Scientist: The target is a bacterial family 2 glycosyltransferase, possibly a single domain of it. The site combines a strand, a helical face and neighbouring loops.

The target sequence is: MASIIIPAHNEAAVIERTLRTVVPMLAEEDELILVANGCTDDTAGIARRYEPQVRVIETDVASKPHALNLGDQAARSFPRIYLDADIELKPEALPRLKAALQAETYLRPPPTR

The starting nanobody, numbered sequentially rather than by an antibody scheme, is: QVQLVESGGGLVQPGGSLRLSCAASGFTSSIDNVGWFRQDPGKEREFVAALIGGDRIRAYADSVKGRFTISRDNAKNTLYLQMNNPKPEDTAVYYCARIDIEMYGDGYGVEFYWGQGTQVTVSS

The predicted pose of the binder on its target:
């Protein structure tokens, strides 16, 4: 379970590629929150095509710290995972990250080799 | 061989601040997956914060969100943990780690390379 937060300012050229990659990697308990901050392009409109899997928040304030705060206020789960809007992830990158951050994984002794 | 050396630990007052450093050497890549973990004596190690894919993905645990900030300086191959408003519950040995997520290719075979740790004590 994780809350994934994407702050996005004028990322219309890349945000759909990012969401096409990230949304299929979400577990049922995960949430994805995109905060479109101070956008003058169609960033928010593109992101809304992925509702309800993506929760879209808009603000007129073009400030990354403000966008992250709004995302945090909306988020319900931990760990908090913050992704850049233009990130290019390999398949299964988020499931592998989430697994690595669980106590079961980082407390496990390395495999015998 | 990757070598990780933590520094910057010590005694800090509640509400103060402290910055931990982790010097990394033996890397052939400038950017790997890295994180901070901590452990009290007699307890299990716990996750604090991570940077994955350089600084493109940041993750924080509940206990430190909003108070601690993970960062890196690529020119110095150094990972940082800025500890603001520390609490007595933050008292622990802090370890930096390299997280090799791709070594096994299945998300299950994640491998950790640990530093030696630096003690942080927050006075009560």
């Amino acid at each position: 379970m994780a809350s994934i937060i994407i702050p996005a300012h004028n990322e219309a050229a890349v945000i759909e590629r990012t969401l096409r990659t990230v949304v299929p990697m979400l577990a049922e308990e995960d949430e994805l929150i995109l905060v479109a901050n101070g956008c003058t392009d169609d960033t928010a409109g593109i992101a809304r095509r992925y509702e309800p899997q993506v929760r879209v928040i808009e603000t007129d304030v073009a400030s990354k710290p403000h966008a992250l705060n709004l995302g945090d206020q909306a988020a319900r789960s931990f760990p908090r995972i913050y992704l850049d809007a233009d990130i290019e992830l390999k398949p299964e990158a988020l499931p592998r990250l989430k697994a690595a951050l669980q106590a079961e994984t980082y407390l496990r002794p390395p495999p015998t080799r | 061989q990757v070598q990780l050396v933590e520094s910057g630990g010590g005694l800090v007052q509640p509400g103060g601040s402290l910055r931990l450093s982790c010097a990394a050497s033996g890397f052939t890549s400038s950017i790997d997956n890295v994180g901070w973990f901590r452990q009290d004596p007699g307890k299990e190690r716990e996750f604090v914060a991570a940077l994955i894919g350089g600084d493109r993905i940041r993750a924080y645990a509940d206990s430190v969100k909003g108070r601690f900030t993970i960062s890196r300086d690529n020119a110095k191959n150094t990972l940082y943990l800025q500890m603001n408003n520390p609490k007595p519950e933050d008292t622990a040995v802090y370890y930096c780690a390299r997280i090799d997520i791709e070594m096994y290719g299945d998300g299950y075979g994640v491998e950790f390379y640990w530093g030696q740790g630096t003690q942080v004590t927050v006075s009560s």

How do they meet?

Colleague: All structures here, and all judgements of stronger, weaker or unchanged binding, are computed rather than measured. Binder Arg58 and Tyr60 form backbone hydrogen bonds with target Tyr82 and Arg80. CDR2 covers hydrophobic side chains, CDR3 reaches the helix, and framework Lys65 makes a salt bridge with target Asp72.

Scientist: Does R56F, in CDR2, make binding tighter or looser?

Colleague: Far looser, by prediction. Binder Arg56 rests against target Ile87, whereas the variant cannot be placed reliably. With target Asp84 and Glu88 nearby, a flexible, positive side chain may suit this spot better than an aromatic ring.

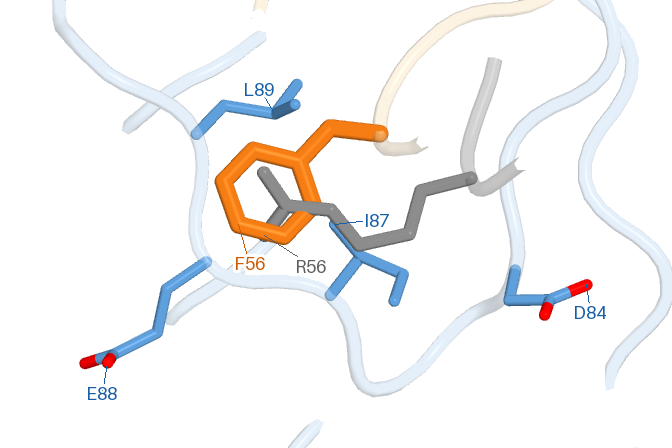
R56F near target Asp84, Ile87, Glu88 and Leu89, with the old side chain gray, the new one orange and target residues blue. In every panel, a dashed line is a polar contact in that particular model; the text counts only contacts that most of the models share.

Scientist: Tell me whether R56H with A59V and I99K gains or loses affinity.

Colleague: It loses a great deal of predicted affinity. Besides Arg56, this replaces binder Ala59 and Ile99, which graze target Ile81 and Ala100 respectively. No dependable pose emerges, and the three effects cannot be separated.

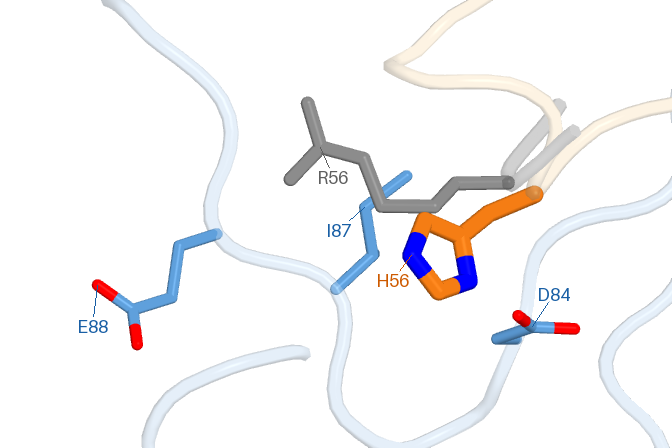
R56H, laid onto the earlier pose, near target Asp84, Ile87 and Glu88.

Scientist: Should R56K with G109V be avoided?

Colleague: As a pair, yes: modelled binding drops sharply, and the pose is uncertain. Lysine keeps the charge beside target Ile87, and binder Gly109 has no lasting target contact. Losing glycine's flexibility might disturb CDR3, but neither substitution is isolated.

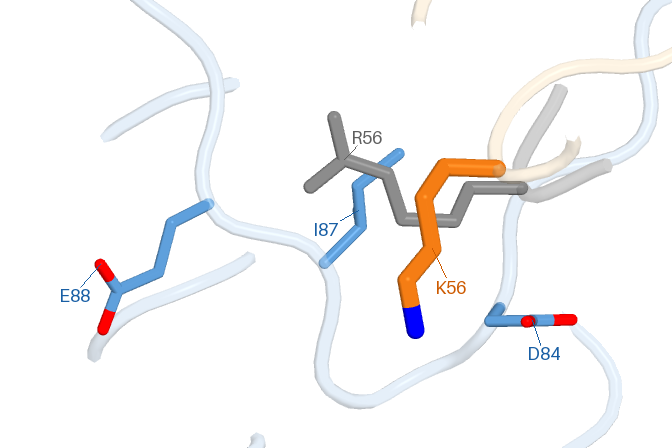
R56K beside target Asp84, Ile87 and Glu88.

Scientist: Do A50G, I101K and Y108W together tighten or loosen binding?

Colleague: They are predicted to loosen it greatly, leaving no trustworthy pose. Beforehand, binder Ala50 brushes target Leu101, binder Ile101 lies against target Arg96, and binder Tyr108 has no steady partner. Lysine could repel that arginine, though any of the three may contribute.

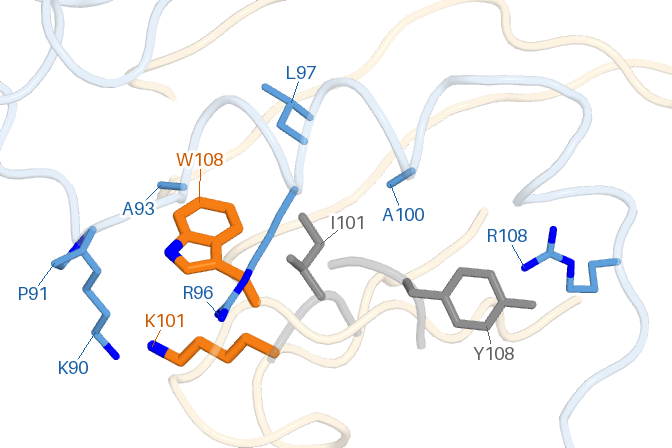
Y108W and I101K, laid onto the earlier pose, with target Ala93, Arg96, Leu97 and Arg108.

Scientist: Does I52S with Y108W gain or lose affinity?

Colleague: Computed affinity falls steeply. Ile52 in CDR2 touches target Leu97, and small, polar serine probably covers that leucine poorly. Without a reliable pose, and with the tryptophan present too, that remains an inference.

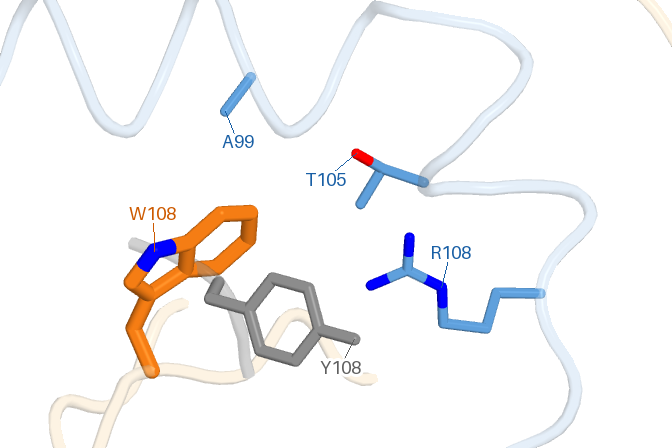
Y108W, laid onto the earlier pose, with target Ala99, Thr105 and Arg108.

Scientist: Should D106T be avoided?

Colleague: Not necessarily; it is predicted to be neutral. Neither aspartate nor threonine at this CDR3 position holds a target contact. The starting nanobody remains the running best.

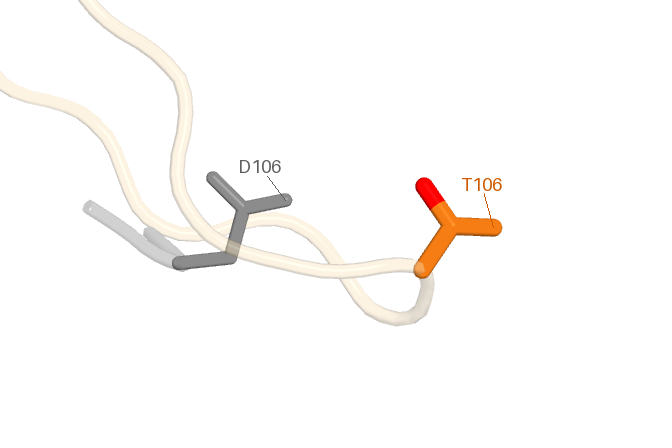
D106T, with the old binder laid onto the new pose and no target residue close enough to draw.

Scientist: Is binding tighter or looser with I52Q and R58L?

Colleague: Much looser in the model, with no convincing placement. Leucine removes binder Arg58's positive charge near target Lys64, which ought to help, but glutamine puts a polar group by target Leu97. The latter is a plausible, unproven cause.

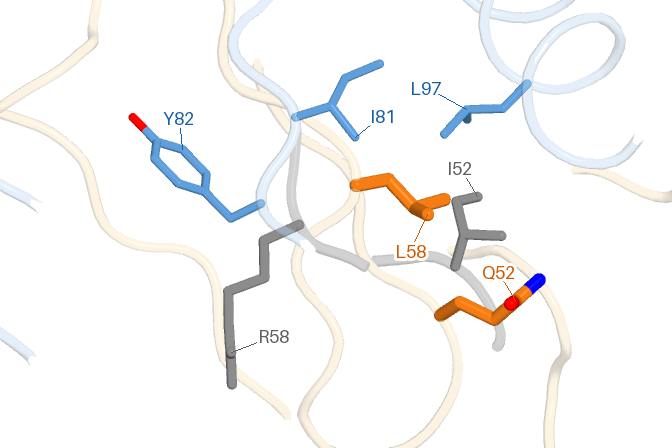
R58L and I52Q, laid onto the earlier pose, with target Ile81, Tyr82 and Leu97.

Scientist: Tell me whether R56K, R58T and V110P together gain or lose affinity.

Colleague: They gain predicted affinity, and all three enter the running best. Binder Lys56 still meets target Ile87, and binder Pro110 keeps valine's contacts with target Ala100 and Thr105. Binder Thr58 retains the backbone bond to target Tyr82, adds packing against it, and removes the charge near target Lys64. Elsewhere, binder Ile57, Ala59 and Tyr104 pick up target Leu97, Ile81 and Arg96, respectively. Less repulsion and a stiffer CDR3 may help, but the credit belongs to the set.

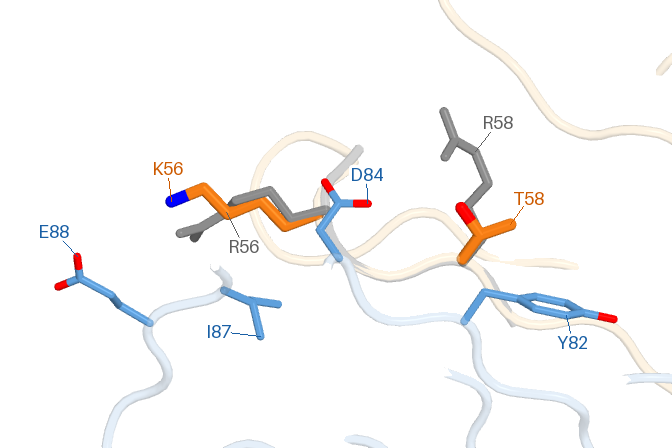
R56K and R58T with target Tyr82, Asp84, Ile87 and Glu88.

Scientist: Should the combination of I52Y, T58S and I99D be avoided?

Colleague: Yes, expected binding drops heavily. Binder Tyr52 reaches target Arg96 as well as Leu97, and binder Asp99 forms a salt bridge with that arginine. However, binder Ser58 keeps only the backbone bond to target Tyr82, the pose moves, and binder Phe47 loses its hydrogen bond to target Tyr106. The new contacts may come at the expense of overall fit.

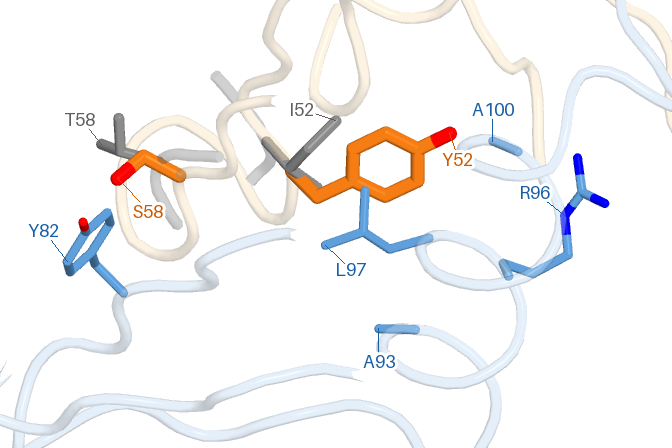
T58S and I52Y with target Tyr82, Arg96 and Leu97.

Scientist: Does the A59M variant bind more tightly or more loosely than the running best?

Colleague: More loosely, as modelled. Ala59 in CDR2 sits against target Ile81; methionine also reaches target Pro79, Leu97 and Leu101. CDR3 contacts rearrange, with binder Phe112 leaving target Ala100. The longer side chain probably crowds a space that alanine already fits.

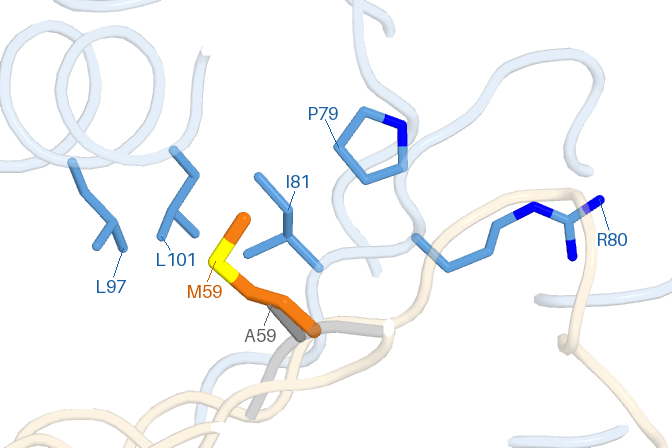
A59M among target Pro79, Ile81, Leu97 and Leu101.

Scientist: Does T58V with F112L gain or lose affinity?

Colleague: It gains computed affinity, and both substitutions carry forward. Binder Val58 keeps the backbone bond to target Tyr82 without threonine's packing. In CDR3, Phe112 lies against target Ala100, Thr105 and Tyr106, whereas leucine only skims target Leu107 and Arg108. The pose shifts, other contacts disappear, and binder Asp55 approaches the like-charged target Asp84. These contacts do not explain the improvement.

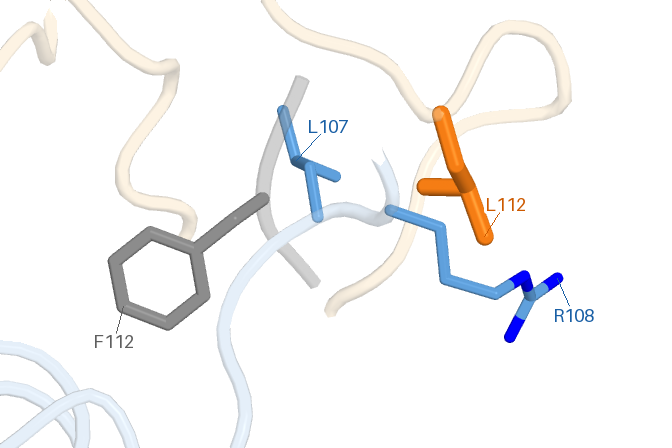
F112L, with the old binder laid onto the new pose, near target Leu107 and Arg108.

Scientist: Should I52W with V58T be avoided?

Colleague: Yes, predicted binding falls a long way. Binder Ile52 now only grazes target Leu97, while tryptophan presses on target Leu97 and Ala100, and threonine regains packing against target Tyr82. The binder also moves, perhaps to accommodate the large ring, though this trial cannot assign the blame.

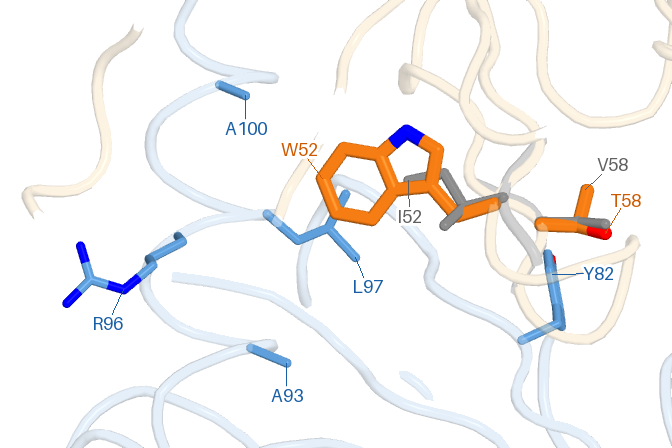
V58T and I52W with target Tyr82, Leu97 and Ala100.

Scientist: Does G53K make binding tighter or looser?

Colleague: Tighter, by prediction, so it joins the running best. Gly53 in CDR2 has no steady contact, but lysine lies against target Ile87 and Leu89. No salt bridge appears, so the benefit probably comes from its hydrocarbon stem covering those hydrophobic residues.

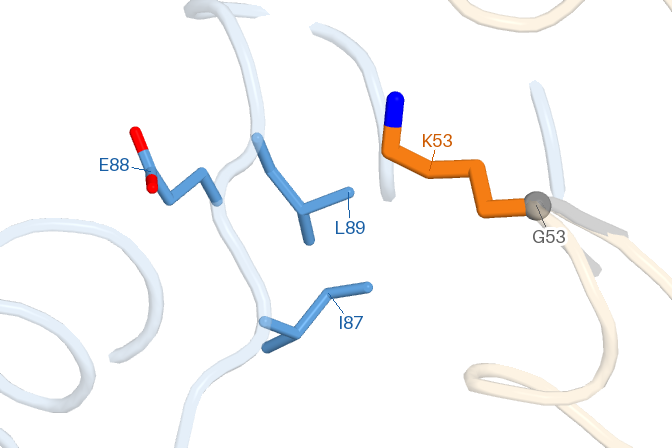
G53K beside target Ile87, Glu88 and Leu89.

Scientist: Tell me whether L112Y gains or loses affinity.

Colleague: Neither; modelled affinity is about the same, and leucine stays. Binder Leu112 now rests on target Leu107. Tyrosine keeps that contact and adds target Thr105, while binder Glu102 reaches target Leu89. The position seems to tolerate either side chain.

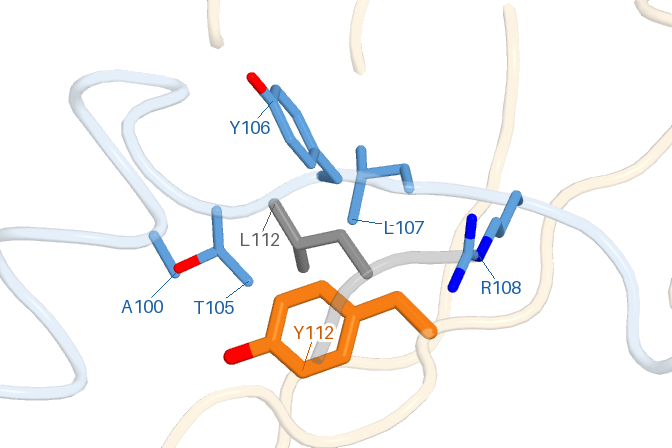
L112Y near target Thr105, Tyr106, Leu107 and Arg108.

Scientist: Should V58T alone be avoided?

Colleague: Not necessarily; it is computed to be neutral, and valine is kept. Both residues make the backbone bond to target Tyr82. This suggests that F112L and I52W matter more in their earlier pairings with position 58, although the surrounding sequence differs.

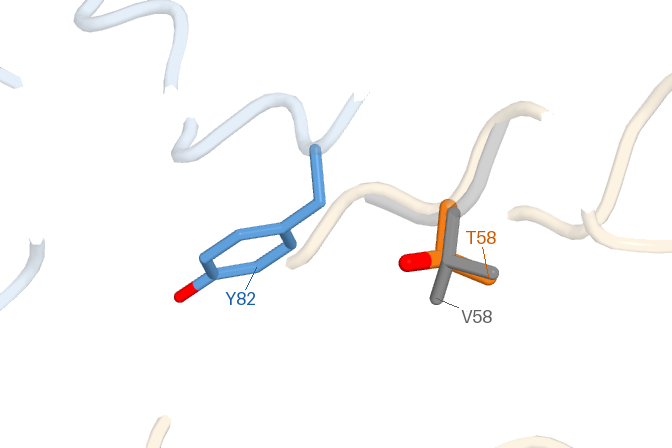
V58T beside target Tyr82.

Scientist: Is binding tighter or looser with I52W alone?

Colleague: Looser, in the prediction. Tryptophan turns a glancing contact with target Leu97 into fuller packing, but binder Ile101 loses target Ala93, which binder Glu102 meets instead. The added bulk may unsettle CDR3 against the helix.

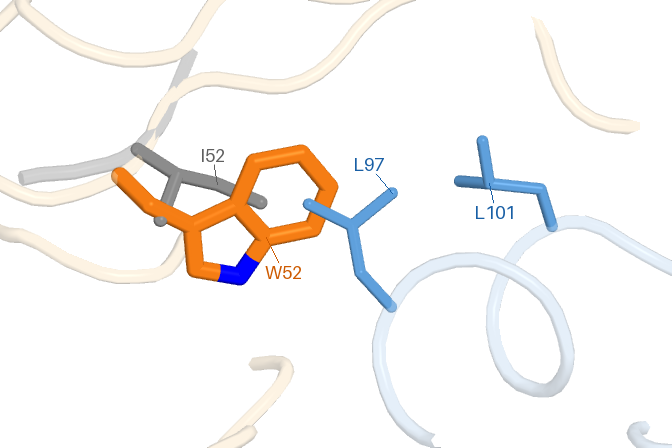
I52W with target Leu97 and Leu101.

Scientist: Which design is best overall?

Colleague: The one carrying G53K, R56K, R58V, V110P and F112L. It is predicted to bind far better than the start, with a confidently modelled interface.

Its sequence is: QVQLVESGGGLVQPGGSLRLSCAASGFTSSIDNVGWFRQDPGKEREFVAALIKGDKIVAYADSVKGRFTISRDNAKNTLYLQMNNPKPEDTAVYYCARIDIEMYGDGYGPELYWGQGTQVTVSS

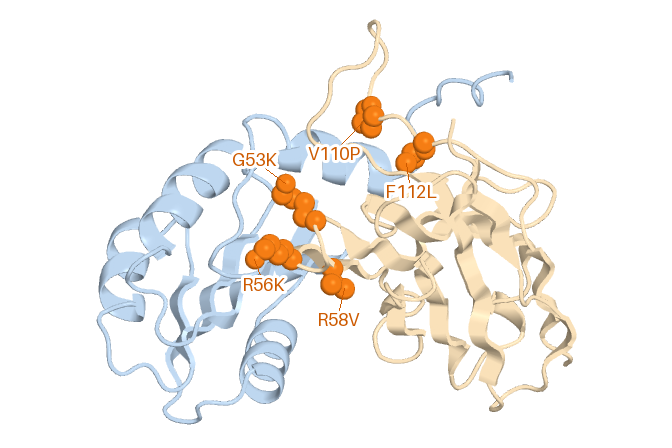
The whole final complex, with the target pale blue, the binder pale orange and side chains that differ from the start as orange spheres.

Scientist: What does this target want from a binder?

Colleague: The predictions favor backbone pairing along its strand, with binder Lys56, Val58 and Tyr60 bonding to target Asp84, Tyr82 and Arg80. Binder Ile57 and Lys53 cover the hydrophobic patch of target Leu83, Ile87 and Leu89. Binder Lys56 and Lys65 form salt bridges with target Asp86 and Asp72. In CDR3, Ile101 meets target Ala93 and Leu97, and Glu111 pairs with target Arg108.

On the binder, they favor a long side chain at 53, a flexible positive one at 56, valine or threonine at 58, small alanine at 59, and leucine or tyrosine at 112. Isoleucine is the safest choice at 52, since every variant replacing it fares worse, though only tryptophan is tried alone. They disfavor phenylalanine at 56 and extra bulk at 52 or 59, where more contact accompanies weaker predicted binding.